# Swapping side chains on a minibinder for RlpA

A tyrosine in a loop, with an isoleucine and an arginine following it, marks this site on the probable endolytic peptidoglycan transglycosylase RlpA from a Verrucomicrobiae bacterium. The binder is a helical protein of 85 residues. All structures and binding effects here come from computer prediction, not laboratory measurement.

Target: MTEKWYALTGLAALAFLGVSCQSTSLTNSDFYEPARSSHGETQHGSASWYSVRTNGRRTASGVPLSDHEYTAAHRSLPFGTLVKVTNQRNGRSQIVRITDRGPYIRGRIIDVSKKTADELDMVRSGVIPVEIEVLRAPNQA

Starting binder: MSVDEVIEKVFEILEEEGVEEAIEWLERYLEENGMDARKVAERMLEILDEYPDEEVPSEVYAVLRALYRNIDEYEEMVEEVRRRR

Predicted starting complex, target first:
């Protein structure tokens, strides 16, 4: 029973924590937003944050990750896209630039920089429900 | 090593040494052995889907990001840009 964070038994390592499919009330983007296109529309899901310490400085765009800039990772939005991220629990918002890819976990739609997490008051919580709204793609002519 | 064994090794290094060491080992292993980073990433996603986000250290998601950088992510980006057009 004194196993590491991940069991050495193979596939399902840490199922003993009573995982439920809904441990918190995640926002439902389908219910809130009827849009078919993700560009120029709102999306709902969860967000977390990451930092140079936990990620290193490499990003998918080649722009170094900085704990002092308002940036974020998104699975598919073009790099340079401006996105408004709203913390649904407290209503705080911050505009970020997409510079990285991910997160790749179901339900998590964006990972924000540490500076953004400070502005959204989400550093302690770690994972929060958010709404994101695409404001502008930078390479649109 | 099998994909599952690689993932277990990466998690071991991640816990013992840290995220940069784990990613460096993983990237070296994939290159030297010709293992498909996509298969590793997809398997890792399956494993992580069994855990609530709160249990997964942030560094694990950094490993996933590194895997996707090593997959031909520019090909996915090019395909997404082409799809936008």
């Amino acid at each position: 029973m004194t196993e590491k964070w991940y069991a050495l038994t193979g596939l399902a390592a840490l199922a003993f924590l009573g995982v439920s499919c809904q441990s918190t009330s995640l926002t439902n983007s389908d219910f809130y937003e009827p849009a078919r296109s993700s560009h120029g529309e709102t999306q709902h899901g969860s967000a977390s944050w990451y930092s140079v310490r936990t990620n290193g400085r490499r990003t998918a765009s080649g722009v170094p990750l900085s704990d002092h800039e308002y940036t974020a990772a998104h699975r598919s939005l073009p790099f340079g896209t401006l996105v408004k991220v709203t913390n649904q629990r407290n209503g705080r918002s911050q505009i970020v630039r997409i510079t990285d890819r991910g997160p790749y976990i179901r339900g998590r739609i964006i990972d924000v920089s540490k500076k953004t997490a400070d502005e959204l008051d989400m550093v302690r919580s770690g994972v929060i429900p958010v709404e994101i709204e695409v404001l502008r793609a930078p390479n649109q002519a | 090593m099998s994909v599952d064994e690689v993932i277990e090794k990466v998690f071991e290094i991640l816990e013992e040494e840290g995220v940069e060491e784990a990613i460096e080992w993983l990237e070296r292993y994939l290159e030297e052995n010709g293992m498909d980073a996509r298969k590793v990433a997809e398997r890792m996603l399956e494993i992580l889907d069994e855990y609530p986000d709160e249990e997964v250290p942030s560094e694990v998601y950094a490993v996933l990001r590194a895997l996707y950088r090593n997959i031909d992510e520019y090909e996915e980006m090019v395909e997404e840009v082409r799809r936008r057009r």

Each round alters the working design, the best so far, and is judged against it.

## Round 1

The swap is aspartate 49 to glutamate, in binder helix 3, where Asp49 forms a salt bridge with target Arg106. Predicted binding is unchanged, and Asp49 stays. The pose shifts and the longer glutamate only grazes Arg106, suggesting that this bridge is dispensable.

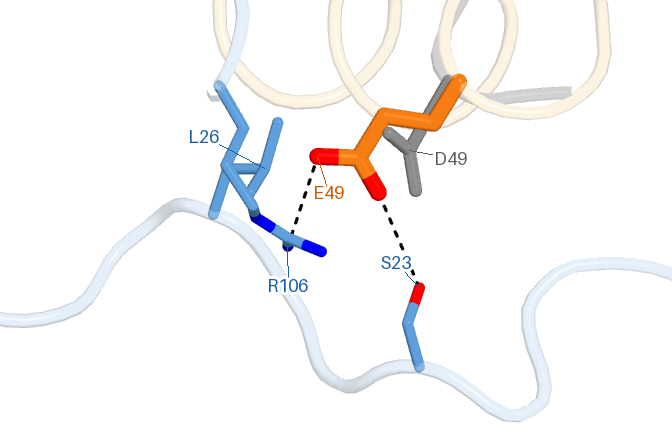
Aspartate 49 to glutamate near Leu26 and Arg106, with the old side chain gray, the new one orange and target residues blue. Each close-up shows one of several predicted models, with close polar atoms joined by dashes; a bond that most other predictions lack is treated as absent in the text.

## Round 2

Helix 4 takes glutamate 80 to tyrosine, at a position without lasting target contact. The swap is predicted to be tolerated but is not kept. The binder moves, yet the ring finds no partner either.

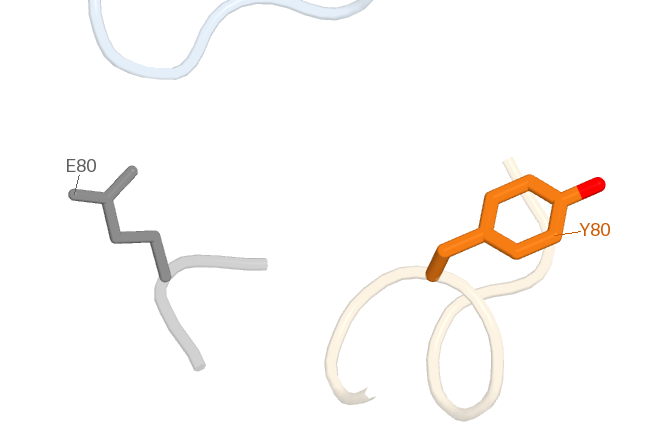
Glutamate 80 to tyrosine, with no target residue close enough to draw.

## Round 3

Next is tyrosine 68 to arginine, replacing a helix 4 ring that rests against target Tyr104. The variant is a poorer predicted binder and cannot be placed reliably. A flexible, charged chain probably substitutes badly for aromatic packing.

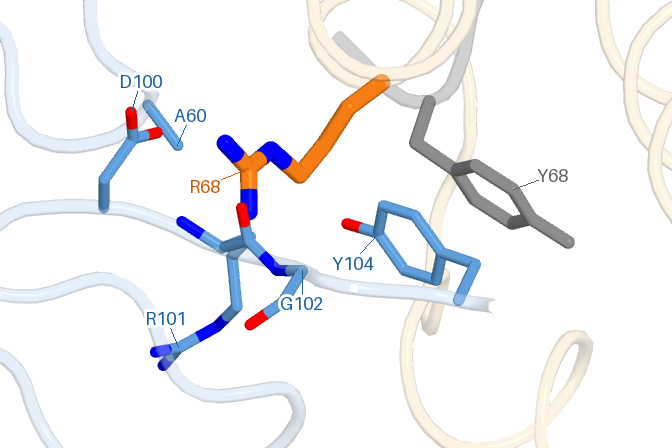
Tyrosine 68 to arginine near Arg101 and Tyr104.

## Round 4

The swap is arginine 65 to leucine, in helix 4. Arg65 lies against target Tyr50 and Arg101, hydrogen-bonds to Asn55 and forms a salt bridge with Asp111. Predicted binding is reduced, and the pose becomes uncertain. Leucine offers neither charge nor side-chain hydrogen bonds, which likely explains the loss.

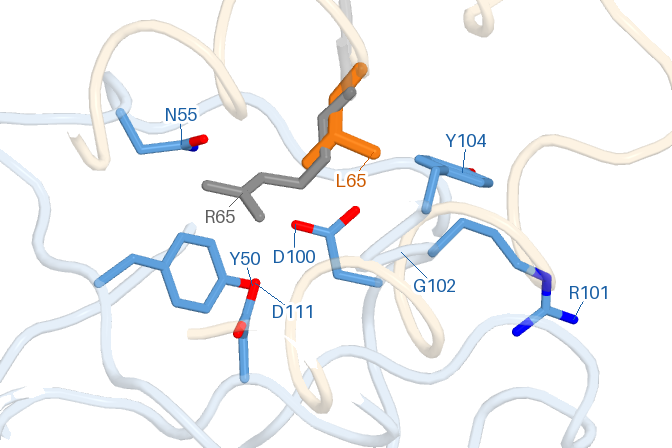
Arginine 65 to leucine among Tyr50, Asn55, Arg101 and Asp111.

## Round 5

Proline 57 to leucine alters the loop before helix 4, where the proline touches target Trp5. This is predicted to be damaging, and no dependable pose emerges. Proline may both fit the indole ring and hold the loop in shape.

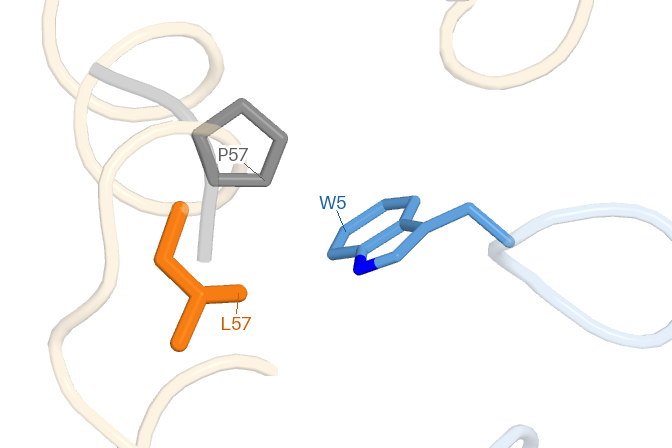
Proline 57 to leucine beside Trp5.

## Round 6

Helix 4 receives two swaps, tyrosine 68 to glutamate and glutamate 73 to arginine. Tyr68 contacts target Tyr104, while Glu73 has no regular partner. The pair scores below the working design, with its placement unresolved. Losing the ring is a plausible cause, but this round cannot separate the swaps.

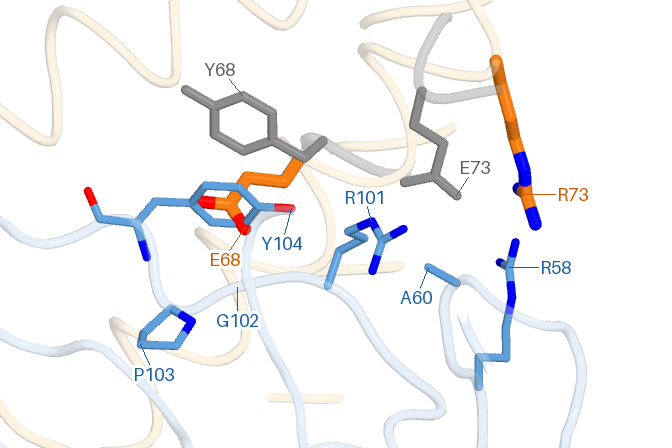
Tyrosine 68 to glutamate and glutamate 73 to arginine, with Arg58, Arg101 and Tyr104.

## Round 7

Arginine 85 to glutamate reverses the side-chain charge of the binder's last residue, which has no consistent target contact. Predicted binding is reduced and the pose is doubtful. The contacts do not explain why.

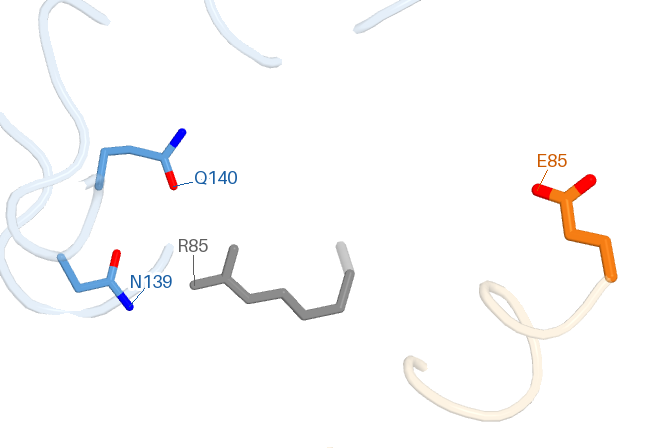
Arginine 85 to glutamate near Asn139 and Gln140.

## Round 8

Tyrosine 68 to glutamate now comes alone, again removing the ring beside target Tyr104. It is predicted to be damaging, with no trustworthy placement. Since both charges fare poorly here, the missing aromatic surface is the likely problem.

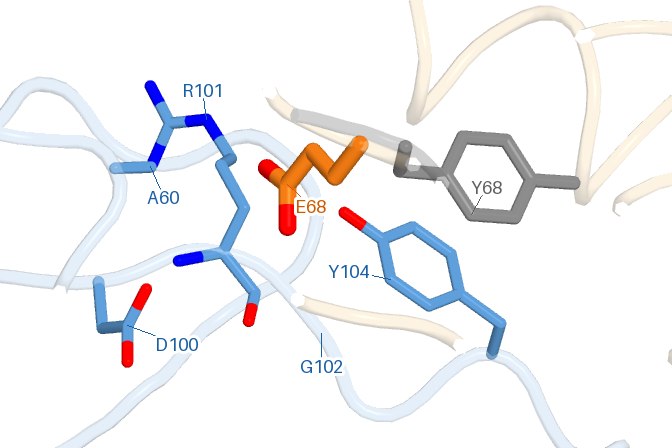
Tyrosine 68 to glutamate near Arg101 and Tyr104.

## Round 9

The swap is tyrosine 61 to glutamine, in helix 4, where the ring leans on target Ile105 and Arg108. Predicted binding is improved, and this becomes the working design.

Gln61 retains the Ile105 contact as the pose shifts. Binder Asp53 gains a backbone hydrogen bond to Arg108, and binder Ser58 a hydrogen bond to target Thr54. Binder Phe11 and Leu48 lose touch with target Tyr6 and Ile105, respectively. The slimmer side chain may let the binder settle into these new bonds.

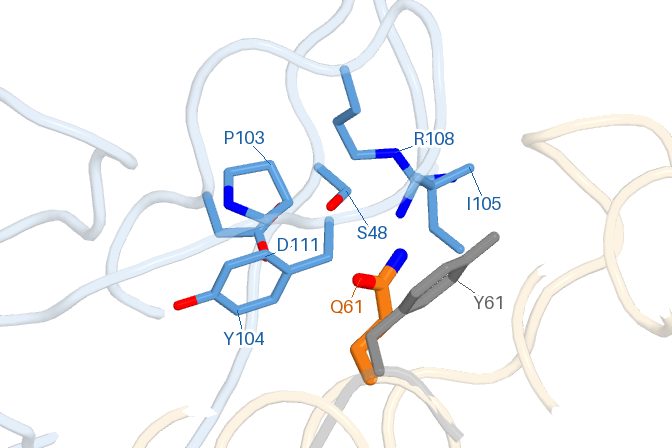
Tyrosine 61 to glutamine near Tyr104, Ile105 and Arg108.

## Round 10

Glutamate 46 to tyrosine changes a helix 3 residue with no stable target partner. The variant scores about level and is set aside. Although the pose moves, tyrosine also stays unengaged.

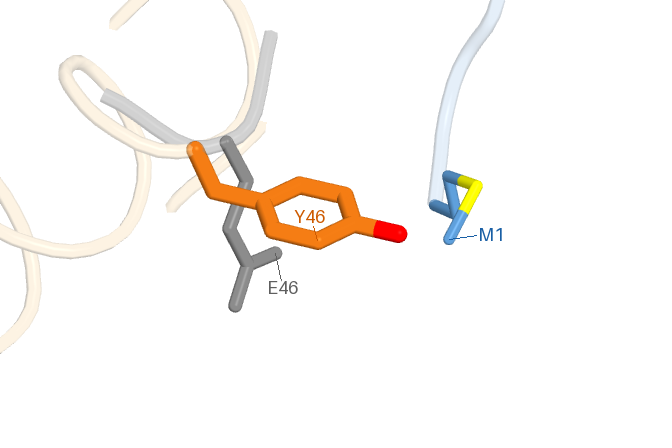
Glutamate 46 to tyrosine near Met1.

## Round 11

The same unpartnered position takes glutamate 46 to isoleucine. This is predicted to be tolerated, without gain, so Glu46 remains. Isoleucine makes no lasting contact, and the shifted binder loses the backbone hydrogen bond from its Asp53 to target Arg108. Position 46 seems to matter little.

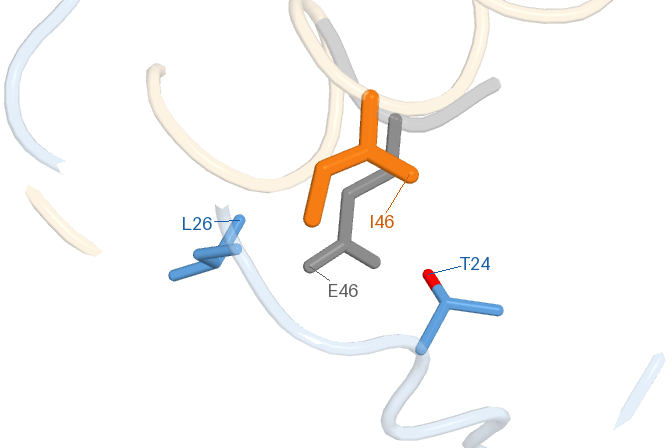
Glutamate 46 to isoleucine near Thr24 and Leu26.

## Round 12

Valine 19 to phenylalanine enlarges a helix 2 residue that meets target Thr54 and Asn55. The result is a poorer predicted binder.

Phe19 keeps those partners, but the pose changes. Binder Ser58 loses its packing and hydrogen bond with Thr54, and binder Glu20 leaves target Gly56. Binder Asp53 gains a salt bridge to target Arg108 and binder Leu64 packs against target Tyr104, apparently without compensating. The ring is probably too bulky.

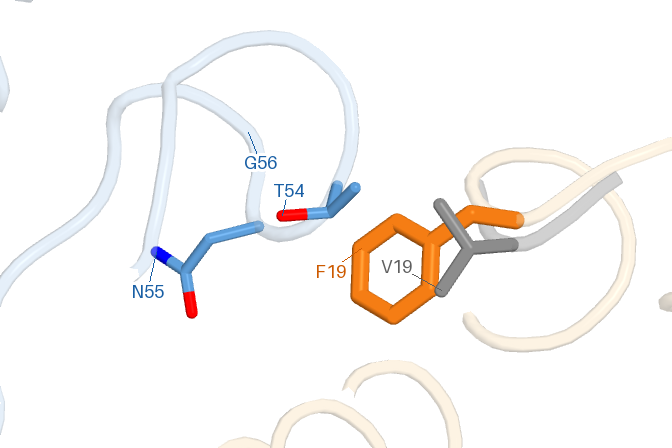
Valine 19 to phenylalanine beside Thr54, Asn55 and Gly56.

## Round 13

Glutamate 27 to proline replaces a helix 2 residue that forms a salt bridge with target Arg58. Predicted binding is essentially unchanged, and Glu27 stays. Proline has no steady partner, and in the altered pose binder Val19 and Glu20 leave target Asn55 and Gly56. This bridge, too, appears optional.

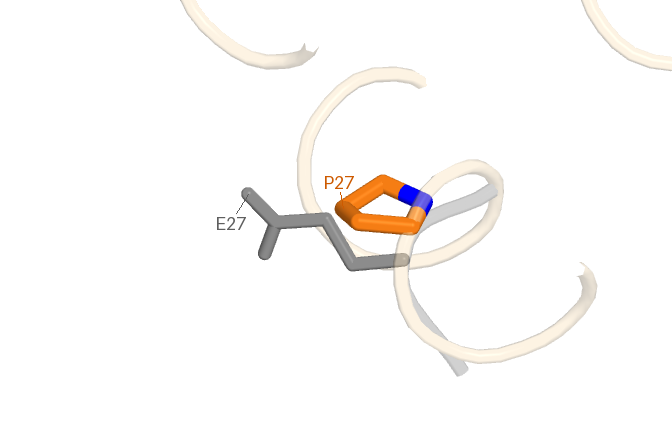
Glutamate 27 to proline, with no target residue within drawing range.

## Round 14

The swap is aspartate 53 to glutamine, in the loop after helix 3. Asp53 touches target Ile105 and makes a backbone hydrogen bond to Arg108. The change is predicted to be advantageous and joins Gln61 in the working design.

In the adjusted pose, Gln53 keeps the backbone bond and adds hydrogen bonds to target Ser46 and Arg108. Its longer reach and an amide that can both donate and accept probably suit this polar patch.

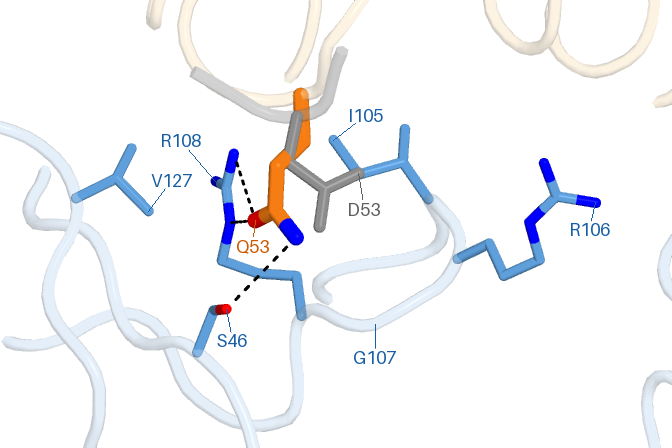
Aspartate 53 to glutamine near Ser46, Ile105 and Arg108.

## Round 15

Glutamate 42 to valine alters a helix 3 position without persistent target contact. It scores below the working design. Valine finds no partner, while the shifted pose brings binder Phe11, Leu48 and Tyr51 against target Trp5. These contacts leave the decline unexplained, though valine's low helix propensity might contribute.

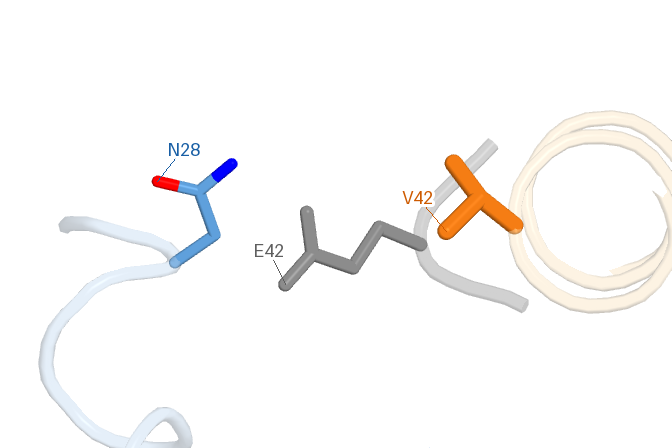
Glutamate 42 to valine near Asn28.

## Round 16

Glutamate 50 to aspartate shortens a helix 3 side chain with no regular target partner. Predicted binding holds steady, and the swap is dropped. Asp50 remains unengaged. The pose shifts so that binder Phe11 and Ile47 reach target Trp5, and binder Gln53 hydrogen-bonds to the backbone of target Arg106. Extra contacts evidently need not help.

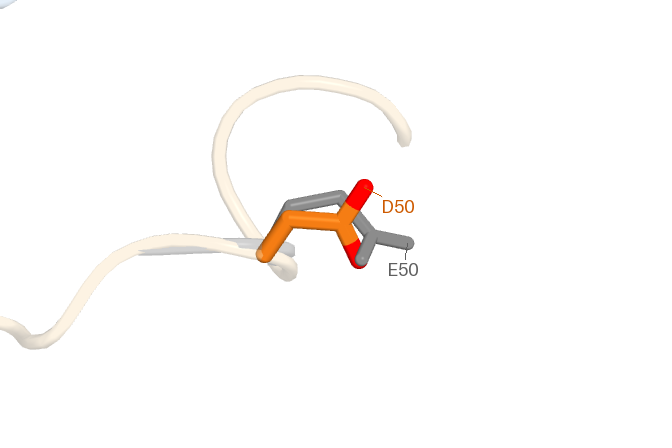
Glutamate 50 to aspartate, with no target residue near enough to show.

## Round 17

Glutamine 53 to valine comes with alanine 62 to aspartate. Gln53 hydrogen-bonds to target Ser46 and Arg108, and Ala62 in helix 4 sits against target Asn55. Predicted binding is sharply reduced, and no credible pose results. Valine cannot make side-chain hydrogen bonds, and aspartate may crowd a charge into a tight space, but either swap or both could be responsible.

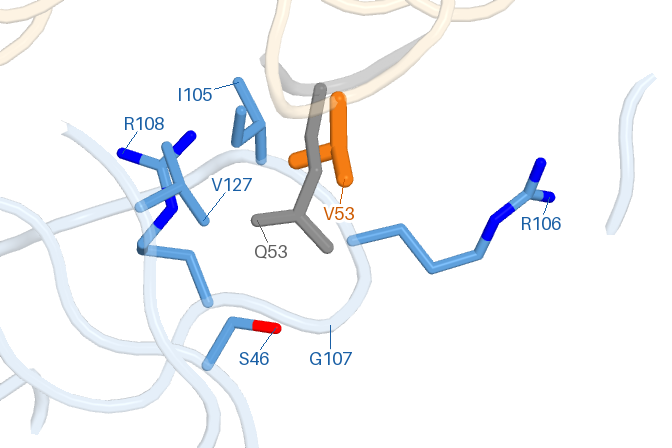
Glutamine 53 to valine near Ser46, Ile105 and Arg108.

## Round 18

Glutamate 50 to glutamine comes with leucine 64 to methionine. Glu50 has no settled target contact, and Leu64 in helix 4 only skims target Tyr104 and Ile105. The variant is a far better predicted binder, and both swaps are kept.

Met64 lies against Tyr104, while Gln50 brushes target Leu14 and Leu17. As the pose shifts, binder Phe11, Tyr51 and Gln53 gain contact with target Tyr6, Trp5 and Ile105, respectively. Flexible methionine may fit the ring better, and a neutral amide may suit the leucines, but neither swap is tested alone.

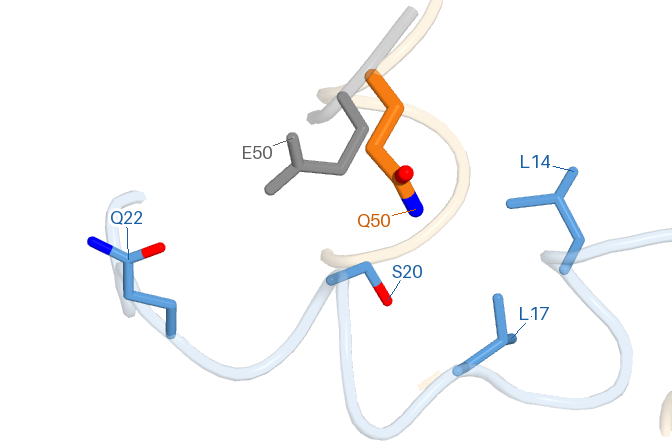
Glutamate 50 to glutamine near Leu14 and Leu17.

## What the target favors

The best design carries Gln50, Gln53, Gln61 and Met64. It is a far better predicted binder than the starting design, with a confidently modelled interface.

Final binder: MSVDEVIEKVFEILEEEGVEEAIEWLERYLEENGMDARKVAERMLEILDQYPQEEVPSEVQAVMRALYRNIDEYEEMVEEVRRRR

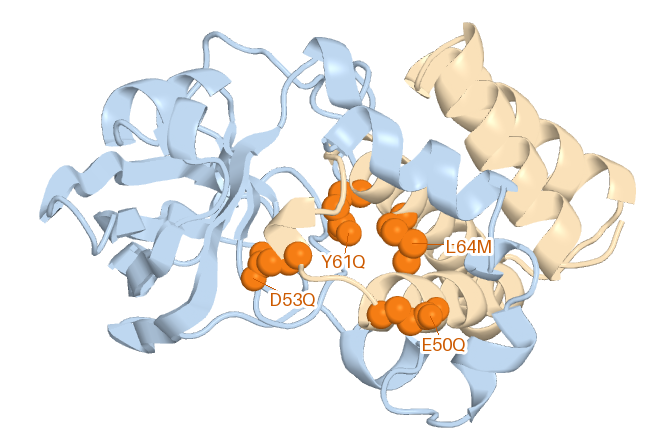
The final complex, with the target pale blue, the binder pale orange and side chains that differ from the start as orange spheres.

The predictions favor surrounding target Tyr104 and Ile105 with an aromatic ring at binder position 68 and glutamine at 61, which in the final model also hydrogen-bonds to the Tyr104 backbone. Methionine at 64 adds packing there, though its benefit is seen only together with Gln50.

Polar partners matter too. The models favor arginine at binder position 65, reaching target Asp111 and Asn55, and glutamine at 53, reaching target Ser46 and Arg108. Target Trp5 is covered by nonpolar and aromatic binder residues, including Phe11, Tyr51 and Pro57, while compact Val19 and Ala62 fit beside target Asn55.

The predictions disfavor charge at binder position 68, leucine at 57 or 65, a bulky ring at 19, and Val53 combined with Asp62. Val42 and Glu85 also fare poorly, for unclear reasons. Binder positions 46 and 80 and the salt bridges from 27 and 49 appear more forgiving.